# Tuning a minibinder against an RCK N-terminal domain-containing protein

Our target was an RCK N-terminal domain-containing protein from Chloroflexota.

Target sequence: MRIWLIGADQAGTAALQQLRKNPDIEVVVSDAIEKPRAVEKRVIARVDYVESVTPANINQLARRVRPDIILIDRGALQRAFSRLSEGFAFAESIQNEIAAASDIPCITL

Starting binder: MKAILKLDATYKDENGERKTKTVEIEFESIEDAFEFLYNALSSQEEYASSPEALERIEKEKEELIEAYKKYKEEEEN

Computed backbone of the complex, before any changes:
């Protein structure tokens, strides 16, 4: 089973730690930044992809990753917009649009 | 003991319609599955946009904790 984890902030990092204990699960990790929390805490040495996932590109990227399931870390998106006065509202809107666009089953963390 | 979580996932079908399906994720232990769900609910709680959503999530976390406590009590016996 291959799981694509989009975002490796708090929730994504916690999910990764539990999922990777099962050797039959391959977790492919992406984040918009090179050193998200999972890298900073040395849970992984690096993300597999440094990508900004959008509604326009999620299905094209999924054809490359070939996941069975997508997990989305809401906190990773919120981090990207938290320094703007309306960052929370923008991150939630983009997150909802990303999940809604996916041909692959998505679970938002 | 290994555990299988059944989770509801959403996707867009070939007609562009949003659908829900059950996906299964196998964890190496019930403790790992509990931690996964607890952390997911805690994230949803942090980003809840309404008092009604927050109350629902808090209730789900309480039910999960109670179920886990009962499991641990039975395991000790």
């Amino acid at each position: 089973m291959r799981i694509w984890l989009i975002g490796a902030d708090q929730a994504g990092t916690a999910a990764l730690q539990q999922l990777r204990k099962n050797p039959d699960i391959e977790v492919v990790v992406s984040d918009a930044i090179e050193k998200p929390r999972a890298v900073e805490k040395r849970v992984i040495a690096r993300v597999d992809y440094v990508e900004s996932v959008t509604p326009a590109n999620i299905n094209q990227l999924a054809r490359r990753v070939r996941p069975d399931i997508i997990l989305i870390d809401r906190g990773a998106l919120q981090r990207a917009f938290s320094r703007l006065s309306e960052g929370f509202a923008f991150a939630e809107s983009i997150q909802n649009e990303i999940a809604a666009a996916s041909d692959i089953p998505c679970i938002t963390l | 003991m290994k555990a299988i979580l059944k989770l509801d996932a959403t996707y867009k079908d070939e007609n562009g319609e949003r659908k829900t399906k059950t996906v299964e994720i196998e964890f190496e232990s019930i403790e790992d599955a509990f931690e996964f769900l607890y952390n997911a609910l805690s994230s949803q709680e942090e980003y809840a946009s309404s008092p009604e959503a927050l109350e629902r999530i808090e209730k789900e976390k309480e039910e999960l904790i109670e179920a886990y406590k009962k499991y641990k009590e039975e395991e000790e016996n």

Every structure and binding outcome here was computed, and none was measured in a laboratory.

## 1. Positions 9 and 11

We began on the binder's first strand, changing alanine 9 to leucine and tyrosine 11 to histidine. Ala9 rested against target Pro105, Cys106 and Ile107, while Tyr11 only grazed target Ser102 through Pro105.

This mutant was predicted to bind worse, so the starting design remained the incumbent, our best so far. His11 met target Pro105, but Leu9 lost Cys106, and binder Ile25 and Asn39 lost contacts farther away. Perhaps the bulkier leucine shifted the fit.

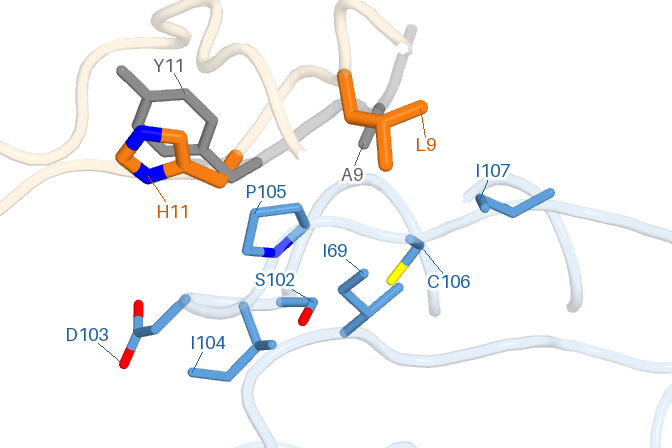
Alanine 9 to leucine and tyrosine 11 to histidine beside target Ser102 through Ile107, with old side chains gray, new ones orange and target residues blue. Dashes in these pictures mark polar contacts in a single prediction; the text goes by what most predictions agree on, which may be fewer bonds.

## 2. Positions 43 and 76

Next came serine 43 to asparagine and glutamate 76 to alanine. Ser43, in the binder's first helix, hydrogen-bonded to the backbone of target Leu109. Glu76, in the second helix, had no lasting target contact.

The pair was expected to enhance affinity and became the incumbent. Asn43 kept the hydrogen bond and also nestled against target Ala11 and Leu109, while Ala76 stayed clear. Asparagine's extra reach may have helped, but we could not separate the mutations' effects.

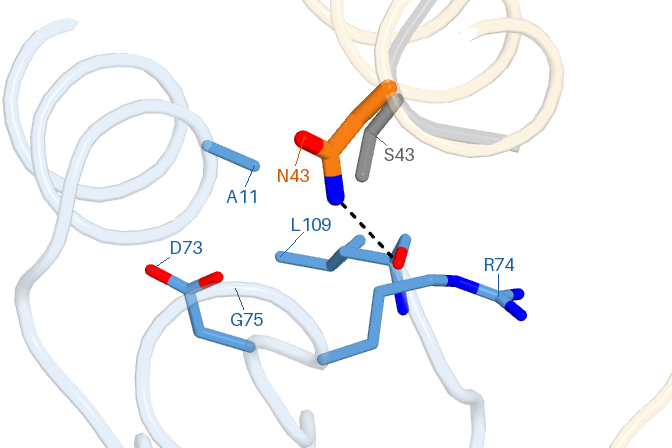
Serine 43 to asparagine near target Ala11 and Leu109.

## 3. Positions 36 and 43

Within the first helix, we changed phenylalanine 36 to tyrosine and asparagine 43 to lysine. Phe36 lay against target Ala15, Leu19 and Leu71, and Asn43 held target Ala11 and Leu109.

Here we had a far poorer predicted binder, and the incumbent stood. No reliable bound arrangement emerged, so there were no contacts to read. A hydroxyl in that greasy patch could be costly, as could a long, charged chain at 43.

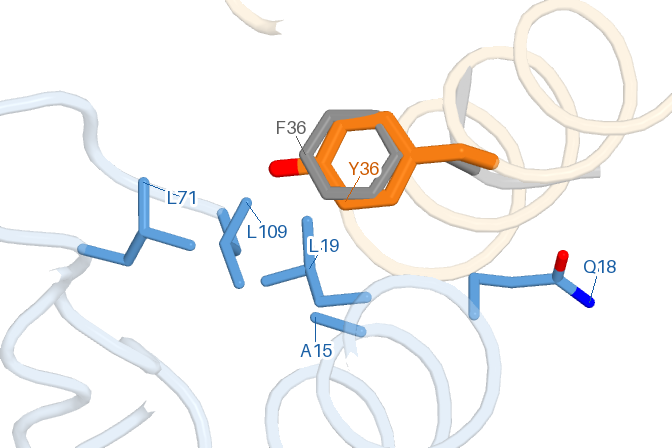
Phenylalanine 36 to tyrosine near target Ala15, Leu19 and Leu71.

## 4. Positions 28 and 44

This mutant combined glutamate 28 to aspartate with glutamine 44 to leucine. From a binder loop, Glu28 reached target Lys21 and Asn22. Gln44, in the first helix, brushed target Arg74, Thr108 and Leu109.

The mutations were predicted to diminish binding sharply and were dropped. Asp28 retained only Asn22, and Leu44 merely skimmed Arg74. Aspartate's shorter reach may have mattered, though such modest contact changes hardly explained so large a loss.

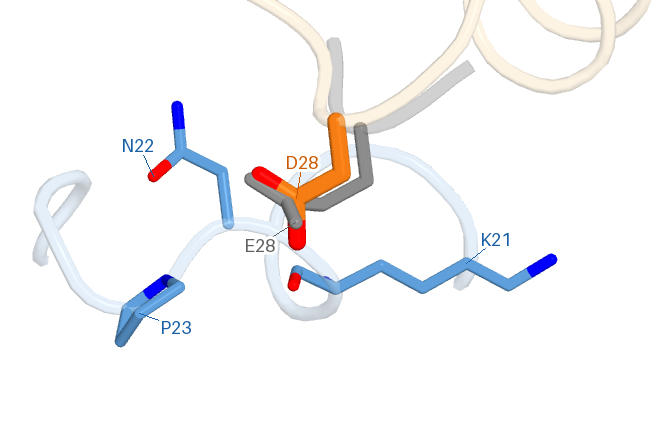
Glutamate 28 to aspartate beside target Lys21, Asn22 and Pro23.

## 5. Positions 28 and 43

We then changed glutamate 28 to serine and asparagine 43 to arginine. Glu28 had touched target Lys21 and Asn22, and Asn43 had bonded to the target's Leu109 backbone.

Predicted binding was worse, leaving the incumbent in place. Ser28 hydrogen-bonded to the backbone of target Lys21 and Asn22, and binder Tyr47 gained a bond to Gln78. But Arg43 lost its hydrogen bond, binder Phe36 left target Leu19 and Leu71, and binder Asn39 left Ala14. The large arginine may have unseated the helix.

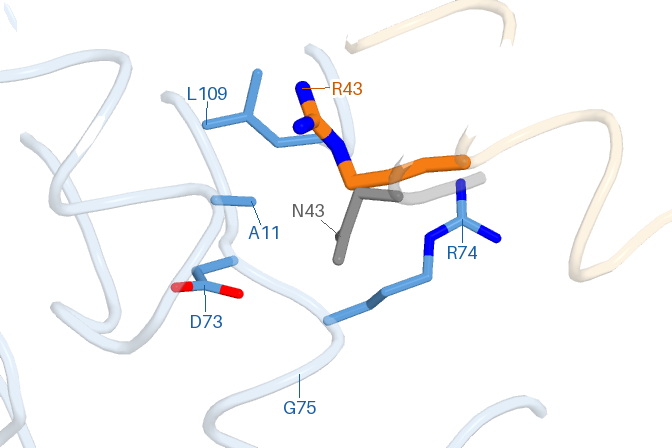
Asparagine 43 to arginine near target Ala11 and Leu109.

## 6. Positions 25 and 47

Now we took isoleucine 25 to valine and tyrosine 47 to lysine. The binder's Ile25, on its second strand, pressed against target Ile3 and Ile69. Tyr47, in the first helix, covered target Arg74, Gly75 and Gln78.

We set this mutant aside, since it was expected to reduce affinity. Val25 made only glancing contacts. Lys47 kept Arg74 and hydrogen-bonded to Gln78, but missed Gly75. Both replacements plausibly covered the target less well.

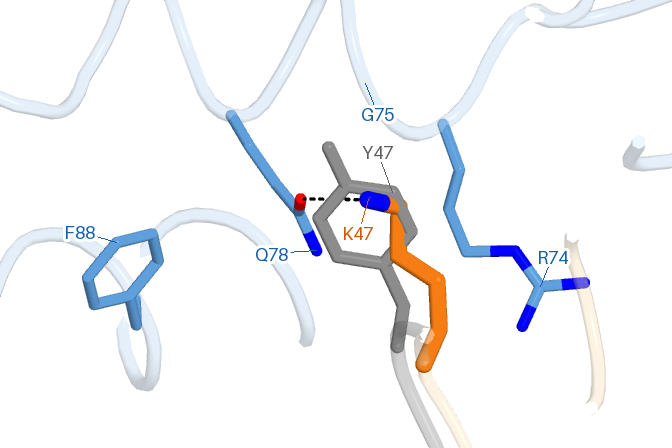
Tyrosine 47 to lysine near target Arg74, Gly75 and Gln78.

## 7. Positions 5 and 43

Here we paired leucine 5 to isoleucine with asparagine 43 to serine. Leu5, on the first strand, made no sustained target contact, while Asn43 engaged target Ala11 and Leu109.

Predicted binding hardly moved, and we kept the incumbent. Ile5 stayed off the target, and Ser43 preserved the Leu109 backbone bond without the extra packing. So that packing seemed dispensable, a caution against crediting asparagine for the earlier gain.

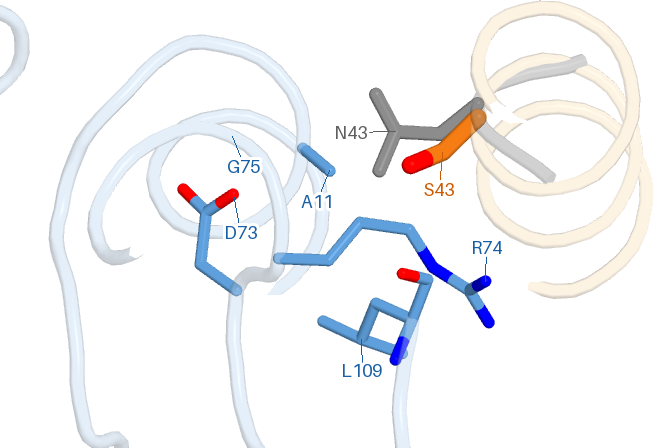
Asparagine 43 to serine near target Ala11 and Leu109.

## 8. Positions 12 and 28

The next mutations were lysine 12 to phenylalanine and glutamate 28 to arginine. The backbone of Lys12, on the first strand, hydrogen-bonded to that of target Ser102. Glu28 lay against target Lys21 and Asn22.

This mutant was predicted to bind much worse and went no further. Phe12 kept the backbone bond and reached target Ala100, and other contacts appeared elsewhere. However, Arg28 lost target Lys21, binder Asp32 stopped packing against that lysine, and binder Glu35 lost its hydrogen bond to Gln18. Positive charge near the target's lysine was a plausible culprit.

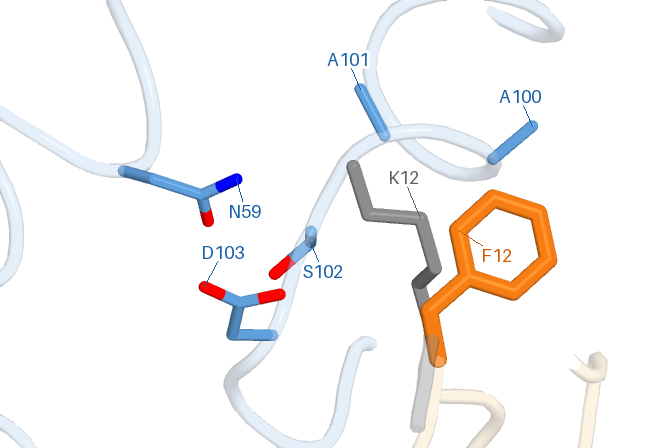
Lysine 12 to phenylalanine near target Ala100 and Ser102.

## 9. Positions 7 and 35

We changed leucine 7 to arginine and glutamate 35 to arginine. Leu7, on the first strand, leaned on target Ile107. Glu35, in the first helix, touched and hydrogen-bonded to target Gln18.

The result was a poorer predicted binder, which we discarded. Arg7 scarcely reached Ile107. Arg35 still touched Gln18, but without the hydrogen bond, and sat near the positive target Lys21. Lost hydrophobic contact and charge repulsion could each have contributed.

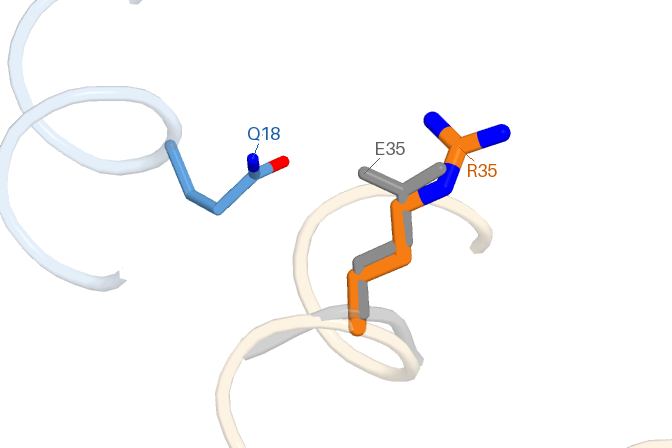
Glutamate 35 to arginine beside target Gln18.

## 10. Positions 35 and 62

We then tried glutamate 35 to leucine with glutamate 62 to lysine. Glu35 had its hydrogen bond to target Gln18, while Glu62, in the second helix, had no regular target partner.

Together these were predicted to boost binding, and the mutant became the incumbent. Leu35 lay against Gln18 without a hydrogen bond, and binder Asp32 now touched Gln18 too. Lys62 remained off the interface. Uncharged packing may suit this spot, though either mutation could have supplied the gain.

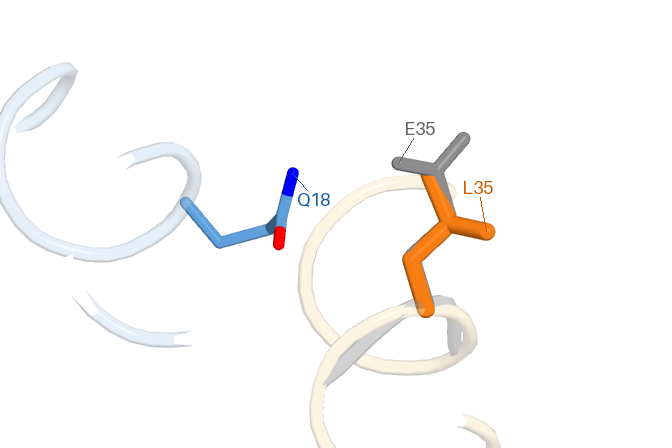
Glutamate 35 to leucine beside target Gln18.

## 11. Positions 19 and 47

On this incumbent we changed lysine 19 to arginine and tyrosine 47 to phenylalanine. Lys19, on the second strand, had no persistent target contact. Tyr47 by now touched target Phe88 as well as Arg74, Gly75 and Gln78.

Expected affinity was essentially unchanged, so neither mutation was adopted. Arg19 stayed away, and Phe47 kept everything except Phe88. The tyrosine's hydroxyl apparently added little.

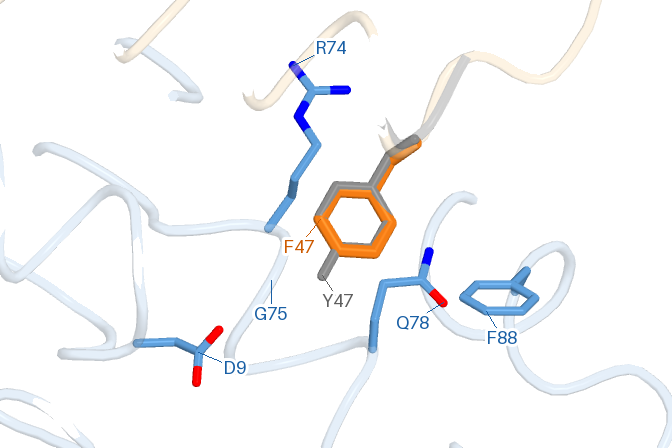
Tyrosine 47 to phenylalanine near target Arg74, Gly75, Gln78 and Phe88.

## 12. Positions 47 and 51

We repeated tyrosine 47 to phenylalanine, now with proline 51 to lysine. Tyr47 occupied that same target patch, and Pro51, in the second helix, did not consistently touch the target.

The mutant was predicted to bind about as well as the incumbent, which stayed. Phe47 matched the tyrosine's contacts, including target Phe88, and Lys51 added none. Again, the ring seemed to be what counted.

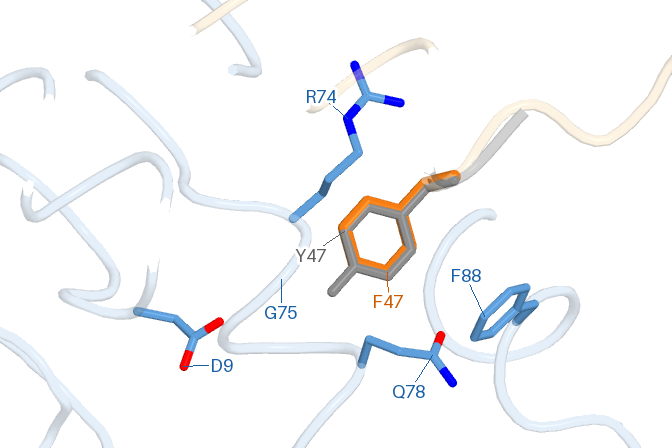
Tyrosine 47 to phenylalanine among target Arg74, Gly75, Gln78 and Phe88.

## 13. Positions 18 and 47

Next were arginine 18 to phenylalanine and tyrosine 47 to leucine. In the incumbent, Arg18 on the second strand lay against target Ala100 and hydrogen-bonded to the backbone of Ala99, Ala100 and Ser102. Tyr47 spanned its usual patch.

The pair was expected to reduce affinity and was not retained. Phe18 touched Ala100, but its side chain could not donate hydrogen bonds. Leu47 lost target Gly75 and Phe88, and binder Asn43 stopped packing against Leu109. Either site could have accounted for the decline.

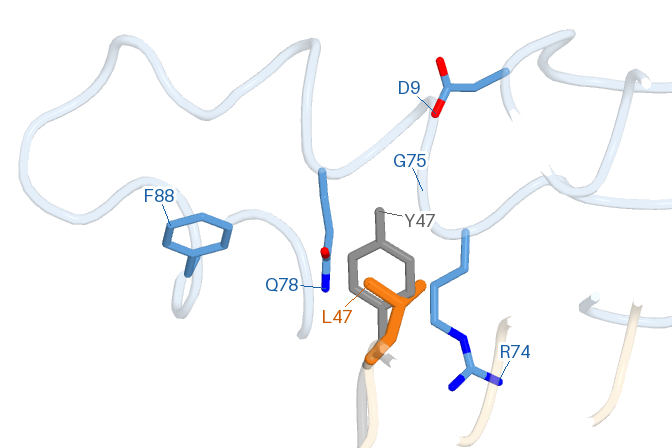
Tyrosine 47 to leucine near target Arg74, Gly75, Gln78 and Phe88.

## 14. Positions 27 and 40

We changed phenylalanine 27 to tyrosine and alanine 40 to isoleucine. Phe27, on the second strand, contacted target Gln18 and Leu19. Ala40, in the first helix, just brushed target Leu109.

Predicted binding diminished greatly, and the incumbent held. Ile40 settled against Leu109, but Tyr27 lost Gln18, while binder Ile25 and Asn39 lost target Ile3 and Ala14, respectively. Added bulk at either position may have wedged the surfaces apart.

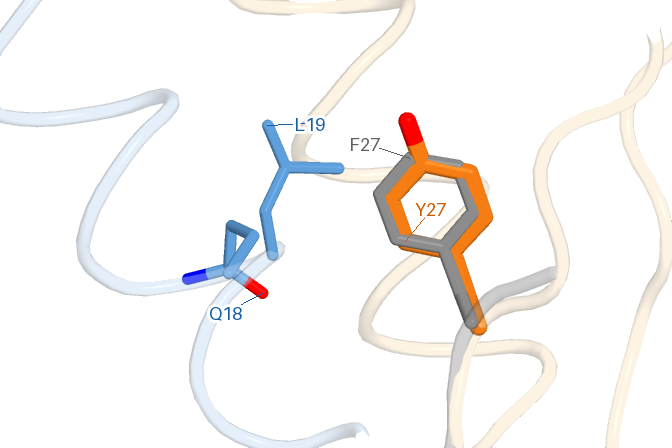
Phenylalanine 27 to tyrosine beside target Gln18 and Leu19.

## 15. Positions 28 and 47

This mutant joined glutamate 28 to aspartate with tyrosine 47 to arginine. Glu28 had spanned target Lys21 and Asn22, and Tyr47 had covered target Arg74, Gly75, Gln78 and Phe88.

It was a poorer predicted binder than the incumbent, which we kept. Asp28 held only Lys21 this time. Arg47 touched Arg74 and hydrogen-bonded to Gln78 but lost Gly75 and Phe88, and binder Asn43 lost its packing against Leu109. The new bond apparently could not offset the reduced coverage.

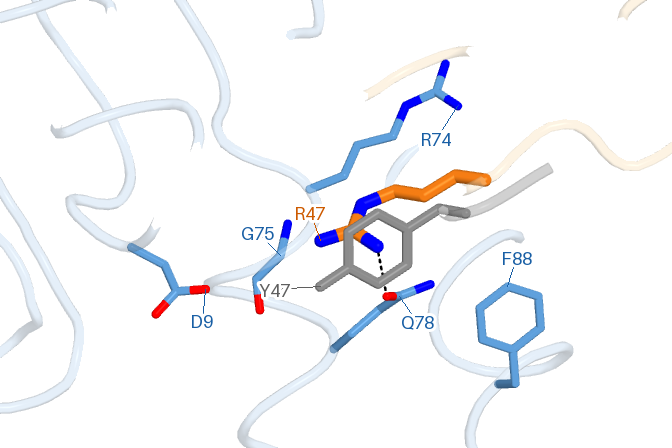
Tyrosine 47 to arginine near target Arg74 and Gln78.

## 16. Positions 18 and 47

We tried arginine 18 to tryptophan with tyrosine 47 to asparagine. Arg18 had bonded to the target backbone around Ala100, and Tyr47 had stretched across to target Gly75 and Phe88.

These mutations were predicted to diminish binding, so we left them behind. Trp18 only skimmed Ala99 and Ala100. Asn47 touched target Arg74 and bonded to Gln78 but lost Gly75 and Phe88, and binder Asn43 again lost packing against Leu109. Arginine's hydrogen bonds and tyrosine's flat ring may both have been missed.

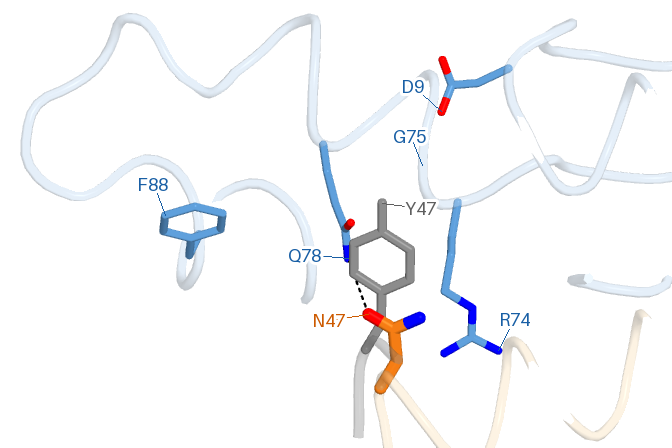
Tyrosine 47 to asparagine near target Arg74 and Gln78.

## 17. Positions 9 and 47

We changed alanine 9 to glycine and tyrosine 47 to tryptophan. Ala9 now rested on target Pro105 and Ile107, and Tyr47 on target Arg74, Gly75, Gln78 and Phe88.

The mutant was predicted to bind worse, and the incumbent remained. Trp47 preserved the tyrosine's contacts, whereas Gly9 made only faint ones. Glycine removes a methyl group and can loosen a strand, making it the likelier cause, although tryptophan was never tested alone.

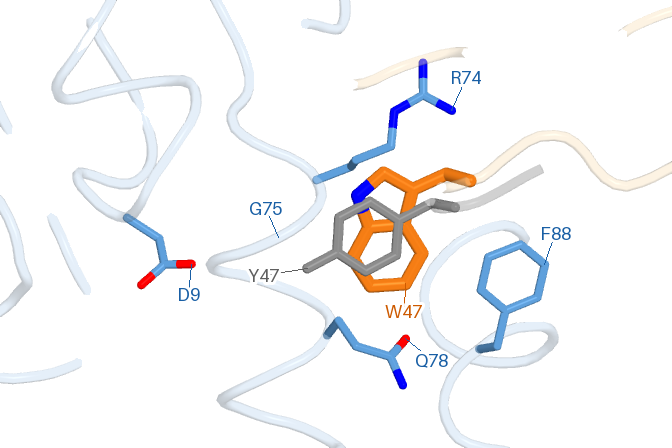
Tyrosine 47 to tryptophan near target Arg74, Gly75, Gln78 and Phe88.

## What the predictions favored

The best design was mutant 10, a better predicted binder than the start, with a confidently modelled interface. It carried serine 43 to asparagine, glutamate 76 to alanine, glutamate 35 to leucine and glutamate 62 to lysine.

Final binder: MKAILKLDATYKDENGERKTKTVEIEFESIEDAFLFLYNALSNQEEYASSPEALERIEKEKKELIEAYKKYKEEEAN

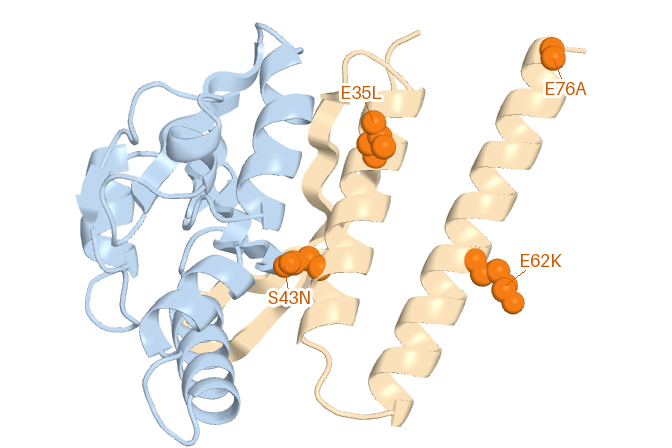
The final complex, with the target pale blue, the binder pale orange and side chains that differ from the start as orange spheres.

Because mutations came in pairs, our lessons for single positions were inferences. Along the binder's strands, the predictions favored hydrophobic Leu7, small Ala9 and Ile25 against the target's nonpolar strand residues, with Phe27 against target Leu19. The backbones of binder Thr10 and Lys12 bonded to target Cys106 and Ser102, and binder Arg18 supplied hydrogen bonds to the backbone around target Ala100.

Near target Lys21, the predictions favored acidic binder residues: Glu28 for its reach and Asp32 for its salt bridge. Along the first helix, they favored uncharged leucine at 35, phenylalanine at 36, asparagine or serine at 43 to bond with the target's Leu109 backbone, and tyrosine or phenylalanine at 47.

They argued against positive charge at binder positions 7, 28, 35 and 43, added hydroxyls at 27 and 36, extra bulk at 9 and 40, glycine at 9, aromatic replacements at 18, and giving up the ring at 47.